User: Here is a nanobody designed against a DUF7662 domain-containing protein from an unclassified Paenibacillus.

Target: MFKFENISRVLQLTDNNQATLKIEHLNELVKEIDPDGFPNSAYDKSWRTWWSNNKSSPKRQCHAWLSVGWQTDVSKSKQGEYITFIRE

Starting nanobody: EVQLVESGGGLVQPGGSLRLSCAASGYTSGITAMGWYRQAPGKGREFVAAIYGNIVTLYADSVKGRFTISRDNSKNTVYLQMNSLRAEDTAVYYCAADQNFRGTFDYWGQGTQVTVSS

Structure prediction before any mutation:
């Protein structure tokens, strides 16, 4: 099971084009599948890269939101607090 | 099979408040999300709010800041606190549930009427 699958599922439950979600809440959902949760890079100075939409690998976390038509917008997000997801 | 029963609807003046409840019964193991939709006469059913894993909440833009969804896992019950009600909130409100990580609402209640009118 994909470690980040619950992010895909929660984003599918709304008709909105924007969702701002607390990182701590997303981490709790990820821990239901993988108890290790998010790595340090999701929270530390590298957080913009970790949350980016770069598809460089099929196992990257971004496939969780990109596969259901959403993208992150780190300019509307805050390190260690919340991530804003957008779609058209 | 899961059965959902809504309650708490009624008639309220603009600016007033209501609290809707929805109790899930039957086979309730694996309910991953619960939510609320509404349908006004002559319109399609529209998303209002959802709660996933009793942790993440989502709201339609039209209700953000006025409505609060919450869930009591011990009772498999979801609530919708509706404040600052407006005439456009008038609708039948339906409870919905997603079982077994489907990412879609598979179970629906019969609805409860909310009417906001002077």
């Amino acid at each position: 099971m994909f470690k980040f699958e619950n992010i895909s599922r929660v984003l599918q439950l709304t008709d909105n084009n924007q969702a701002t979600l607390k990182i701590e809440h997303l981490n709790e959902l990820v821990k239901e599948i993988d108890p290790d949760g998010f790595p340090n890079s999701a929270y530390d100075k590298s957080w913009r890269t970790w949350w980016s939409n770069n598809k460089s690998s099929p196992k990257r976390q971004c496939h969780a939101w990109l596969s259901v038509g959403w993208q992150t917008d780190v300019s509307k997000s805050k390190q260690g607090e919340y991530i804003t997801f957008i779609r058209e | 099979e899961v059965q959902l029963v809504e309650s708490g609807g009624g008639l309220v003046q603009p600016g007033g408040s209501l609290r809707l409840s929805c109790a899930a019964s039957g086979y309730t193991s694996g309910i991953t999300a619960m939510g609320w939709y509404r349908q006004a006469p002559g319109k399609g059913r529209e998303f209002v709010a959802a709660i996933y894993g009793n942790i993440v909440t989502l709201y339609a833009d039209s209700v953000k800041g006025r409505f609060t969804i919450s869930r009591d896992n011990s009772k498999n019950t979801v609530y919708l606190q509706m404040n600052s009600l407006r005439a456009e909130d008038t609708a039948v409100y339906y409870c919905a549930a997603d079982q077994n990580f489907r990412g879609t609402f598979d179970y629906w209640g019969q609805g409860t009427q909310v009417t906001v009118s002077s």

How does it sit?

Model: Mainly through CDR2, which covers the target's helical residues Val10, Leu13, His25 and Leu29. CDR3 reaches the target's Arg9 and Leu13, while the nanobody's framework Phe47 rests on target loop residues Thr14 and Asp15. Numbering is sequential along each chain, not an antibody scheme. All structures and binding effects here are computed, not measured.

User: What does Y59A do? The backbone of the nanobody's Tyr59, in CDR2, hydrogen-bonds to the target's Asn16.

Model: It is predicted to weaken binding, and the mutant has no reliable pose. Alanine could make the same backbone bond, so the contacts don't explain this; perhaps the ring supports the nanobody's own structure.

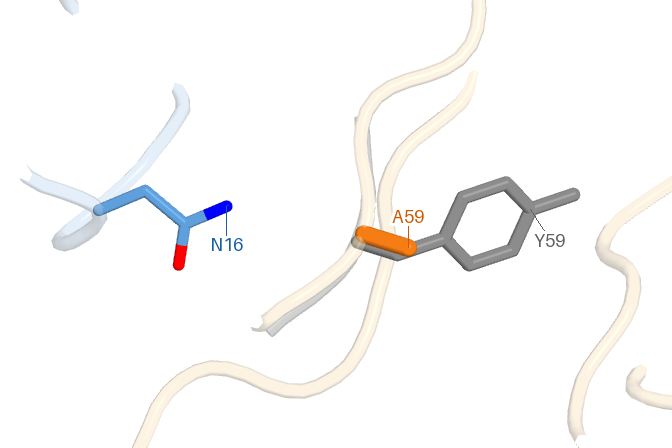
Y59A beside target Asn16, with the old side chain gray, the new one orange and target residues blue. Each close-up shows one of several predicted models, with close polar atoms joined by dashes; the text follows the consensus of the predictions, so the two can differ.

User: And I55G? CDR2's Ile55 lies against the target's His25, Glu28 and Leu29.

Model: This mutant ranks lower, and its placement is uncertain. Glycine probably leaves that helix surface uncovered and loosens the loop.

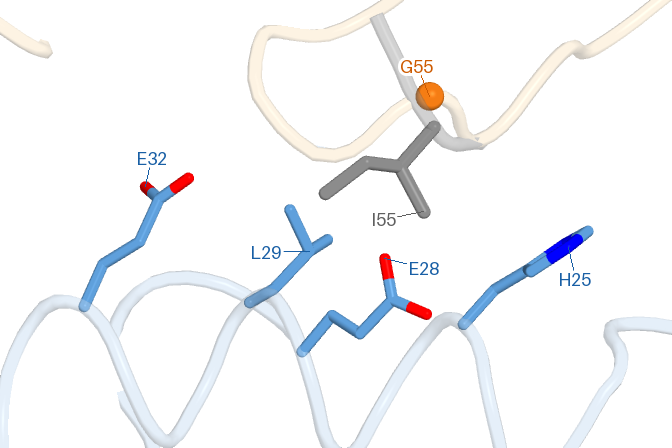
I55G laid onto the parent's pose, with target His25, Glu28, Leu29 and Glu32.

User: Tyr52 in CDR2 hydrogen-bonds to the target's Asn6 and touches Asn6, Arg9, Val10, Leu13 and Leu29. What about Y52K?

Model: Predicted affinity falls, and no dependable complex emerges. Lysine likely suits this spot poorly, putting a positive charge among nonpolar residues and near Arg9.

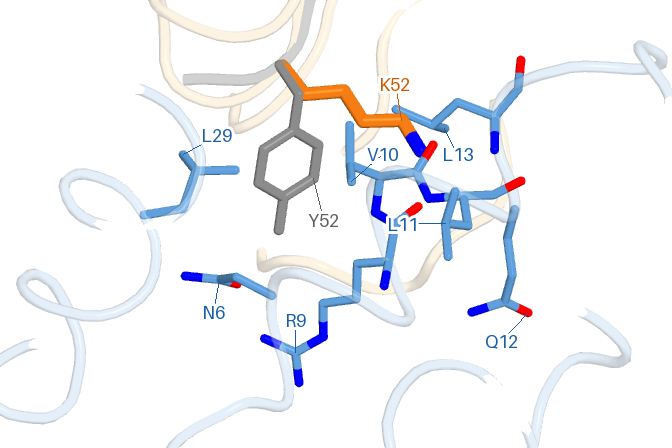
Y52K laid onto the parent's pose, among target Asn6, Arg9, Val10, Leu13 and Leu29.

User: How about F101G with G103D, both in CDR3? Phe101 leans on the target's Arg9 and bonds to it through the backbone, while Gly103 just grazes Gln12 and Leu13.

Model: The pair is predicted to be deleterious, leaving the pose unresolved. The lost ring or a charge near Leu13 could be responsible; this mutant cannot separate them.

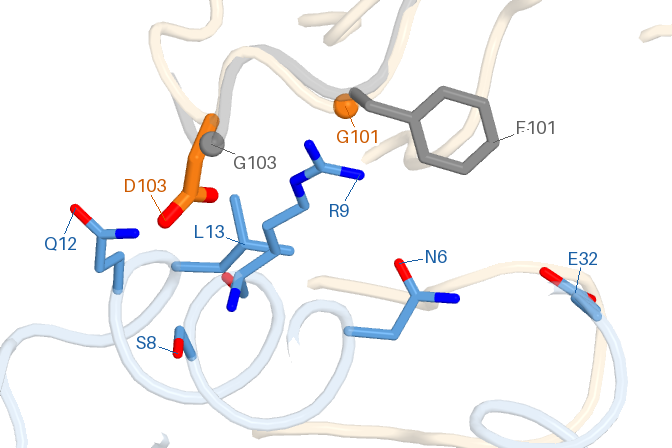
F101G and G103D laid onto the parent's pose, near target Arg9, Gln12 and Leu13.

User: CDR2's Leu58 contacts the target's Val10, Leu13 and Thr14. What happens with L58F?

Model: It is predicted to strengthen binding greatly and becomes the parent sequence. Phe58 keeps those contacts and extends to the target's strand residues Ala19 and Leu21, so the ring seems to fill a hydrophobic patch that leucine only partly covers. Elsewhere, the nanobody's Asp98 meets Leu13, and Tyr52 stops packing against Asn6 and Arg9.

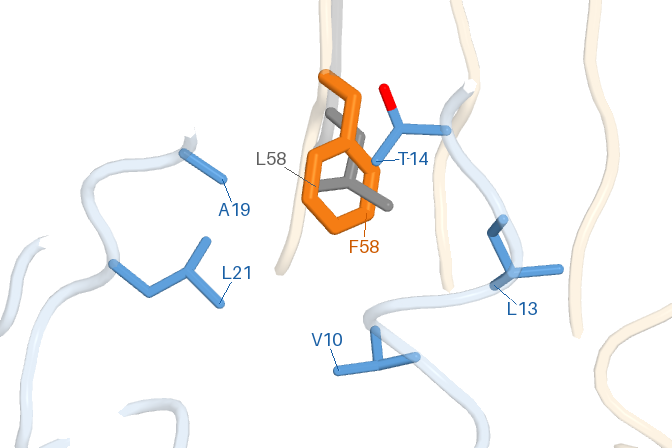
L58F with target Val10, Leu13, Thr14, Ala19 and Leu21.

User: In this parent, Ile55 touches the target's His25 and Glu28, with a backbone hydrogen bond to His25. What does I55H do?

Model: It ranks far worse, without a trustworthy pose. A flat, polar imidazole may fit this surface less well than a branched hydrocarbon.

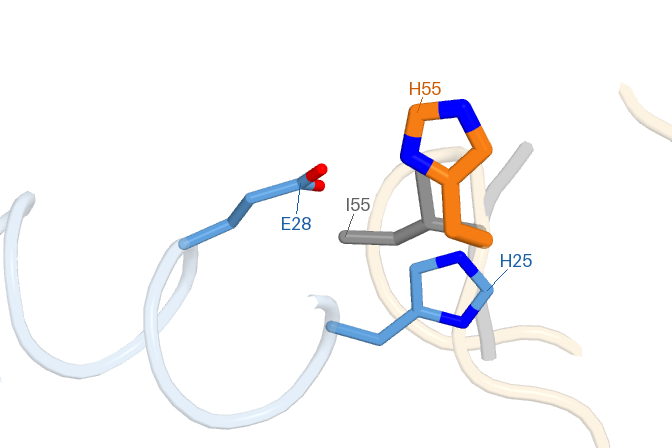
I55H near target His25 and Glu28.

User: And I55V, at the same site?

Model: Predicted affinity drops. Val55 still touches His25 but loses the backbone bond and the Glu28 contact. Taken with glycine and histidine, this suggests that the site prefers isoleucine's length as well as its nonpolar character.

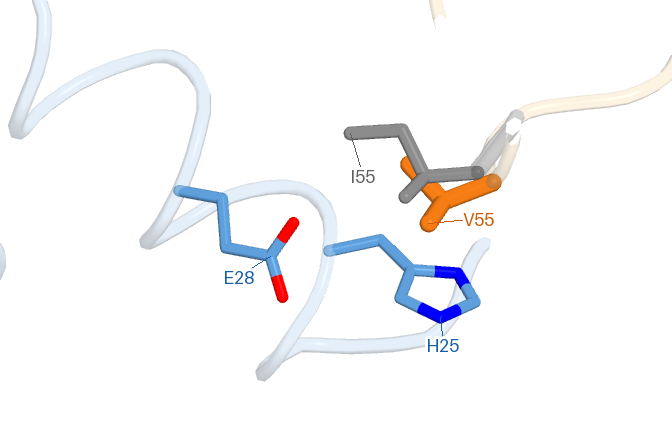
I55V near target His25 and Glu28.

User: What about G53R in CDR2 together with R102S in CDR3? Neither original residue has a consistent target contact.

Model: The combination is predicted to be beneficial, and both mutations enter the parent sequence. Arg53 forms a salt bridge with the target's Glu32, Ser102 brushes Arg9 and Gln12, and the nanobody's Asp98 lets go of Leu13. The charge pair may help, as may removing a positive charge near Arg9, but neither mutation is assessed alone.

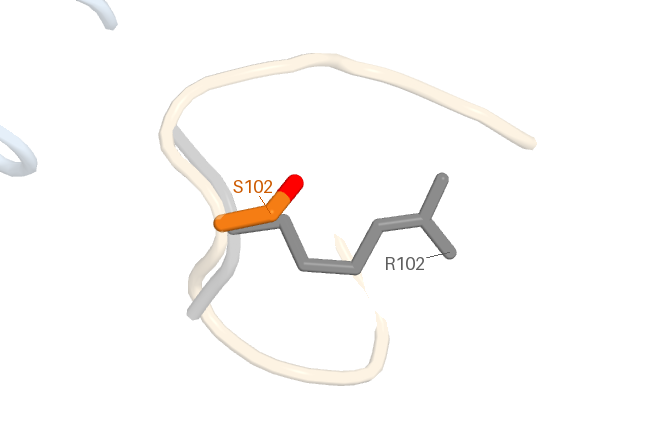
R102S, with no target residue close enough to be drawn.

User: CDR2's Val56 now rests on the target's Val10. How does V56W fare?

Model: Predicted binding weakens sharply, and the nanobody cannot be placed with confidence. The indole is probably too bulky for the space beside Val10.

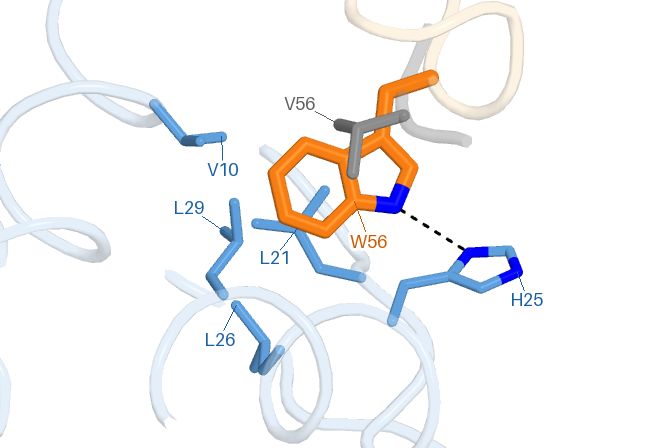
V56W among target Val10, Leu21, His25, Leu26 and Leu29.

User: What about F101G by itself? In the current parent, Phe101 lies against the target's Asn6, Arg9, Val10 and Leu29.

Model: It ranks higher and is carried into the parent sequence. Gly101 gives up that packing but makes a backbone hydrogen bond to Arg9. The nanobody's Ile55 regains Leu29, while Ala50 loses Leu13 and Tyr52 loses a hydrogen bond to Glu32. Removing the ring may let the loops settle more comfortably. That casts suspicion on G103D in the earlier pair, although the parent differs too.

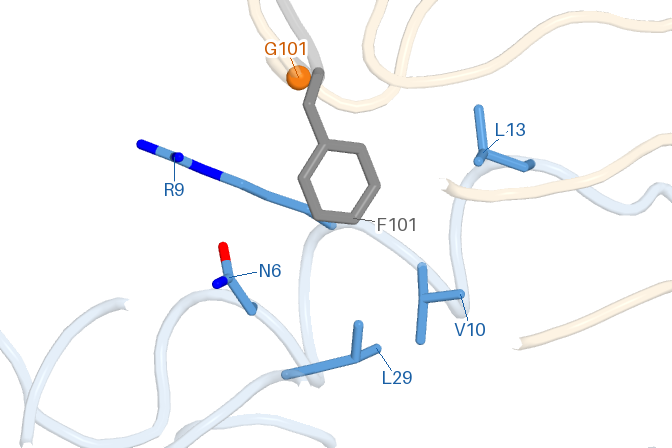
F101G with target Asn6, Arg9, Val10, Leu13 and Leu29.

User: Phe58 spans the target's Val10, Leu13, Thr14, Ala19 and Leu21. What does the reversion F58L do?

Model: The reversion is predicted to be deleterious. Leu58 retains only Val10 and Thr14. The nanobody's Tyr52 picks up packing with Asn6, and Val56 with Leu29, but these apparently cannot replace the ring's reach.

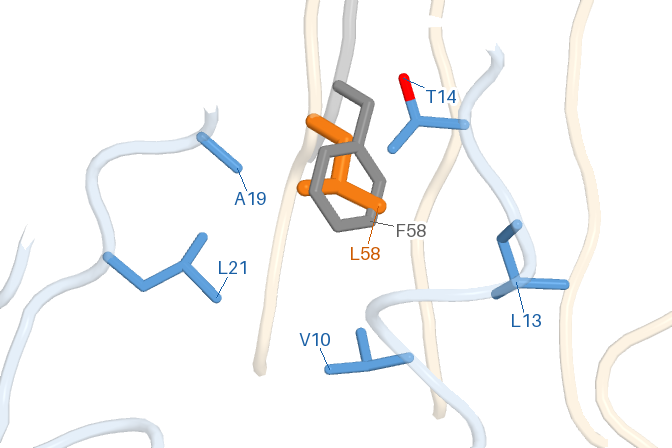
F58L with target Val10, Leu13, Thr14, Ala19 and Leu21.

User: And Y52F with Q99R? Tyr52 hydrogen-bonds to the target's Asn6 and covers Arg9, Val10, Leu13 and Leu29; Gln99, in CDR3, has no lasting contact.

Model: Together they rank lower. Phe52 preserves the packing but lacks the Asn6 bond, and Arg99 finds no steady partner. The nanobody's Arg53 adds packing against Glu32, while Phe58 loses Leu13. The missing hydroxyl is a plausible cause, though Q99R may contribute.

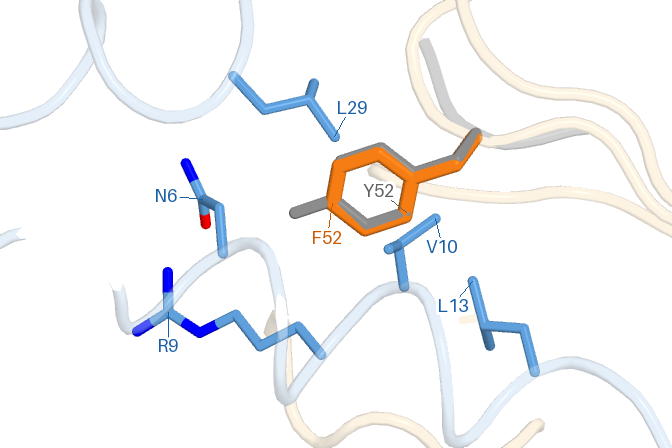
Y52F with target Asn6, Arg9, Val10, Leu13 and Leu29.

User: Ala33 in CDR1 touches the target's Leu13. What happens with A33M?

Model: Predicted affinity falls steeply, and no convincing binding mode remains. Methionine is nonpolar, but there is likely room for only a small side chain here.

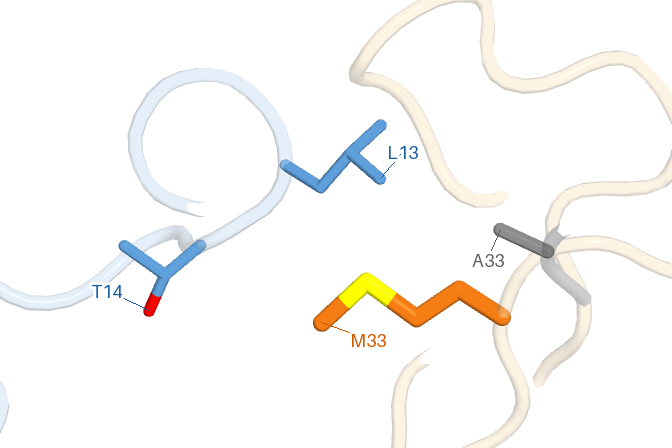
A33M beside target Leu13 and Thr14.

User: What about S29F with Y52F? The nanobody's Ser29, in CDR1, makes no regular target contact, and Tyr52 has the same Asn6 bond and packing as before.

Model: This mutant ranks worse. Phe29 does not engage the target, and Phe52 again keeps its packing while losing the hydrogen bond. Either mutation could be responsible.

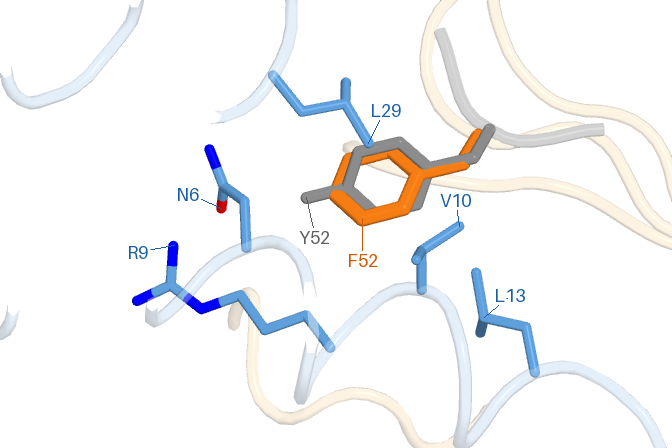
Y52F among target Asn6, Arg9, Val10, Leu13 and Leu29.

User: And S29F alone, replacing that same noncontacting serine?

Model: It is predicted to weaken binding. Phe29 still has no stable target contact, so the interface offers no explanation; the shape of CDR1 might change. The preceding result therefore cannot be pinned on Y52F.

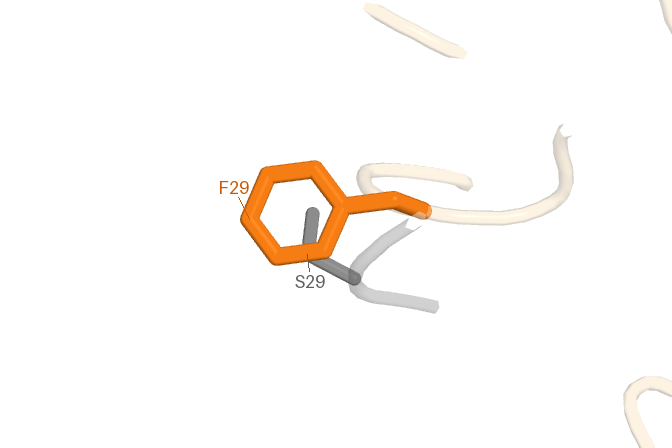
S29F, with no target residue near enough to be shown.

User: CDR3's Phe105 sits against the target's Leu13. What does F105Q do?

Model: It ranks far lower. Gln105 only skims Leu13, although the nanobody's Arg53 gains packing against Glu32. A polar amide is probably a poor substitute for an aromatic ring covering that leucine.

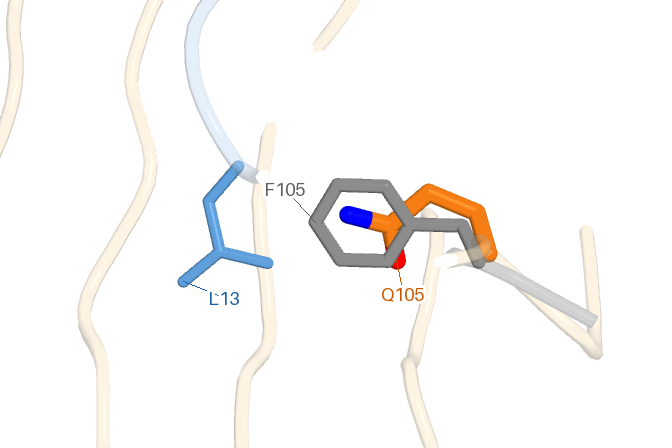
F105Q beside target Leu13.

User: Which design ranks highest overall?

Model: The one carrying G53R, L58F, F101G and R102S. It ranks far better than the start, and its interface is predicted with confidence.

Final nanobody: EVQLVESGGGLVQPGGSLRLSCAASGYTSGITAMGWYRQAPGKGREFVAAIYRNIVTFYADSVKGRFTISRDNSKNTVYLQMNSLRAEDTAVYYCAADQNGSGTFDYWGQGTQVTVSS

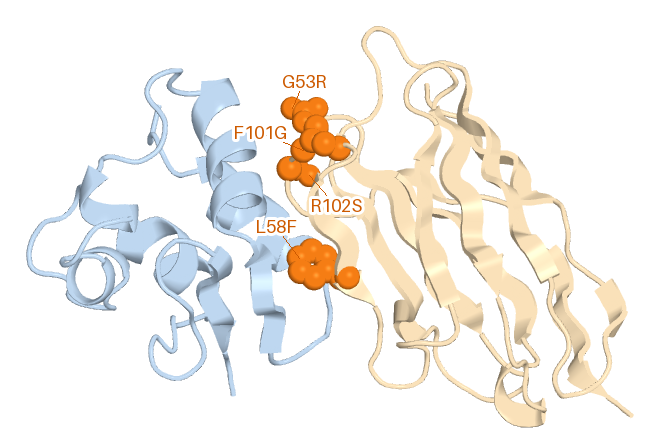
The final complex, with the target pale blue, the nanobody pale orange and side chains that differ from the start as orange spheres.

User: What does this target want from a binder?

Model: The predictions favor closely fitted nonpolar cover over the target's Val10, Leu13, Ala19, Leu21 and Leu29. On the nanobody, that means an aromatic ring at 58 reaching the strand residues, another at 105 against Leu13, and isoleucine at 55 along His25, Glu28 and Leu29. Compact side chains appear to suit the tight spots, with Ala33 and Val56 preferred to much larger replacements.

Around that core, they favor keeping Tyr52, whose ring packs while its hydroxyl can bond to the target's Asn6, though the hydroxyl's value is not isolated. Tyr59 and Gly101 supply backbone bonds to the target's Asn16 and Arg9, with glycine's advantage seen only in the later parent. Arg53, facing the target's Glu32, is supported together with Ser102.

The predictions argue against extra bulk at nanobody positions 33 and 56, against smaller side chains at 55, 58 and 59, and against polar or charged replacements for Tyr52, Ile55 and Phe105. They also disfavor phenylalanine at the nanobody's position 29, where it finds no steady hold on the target.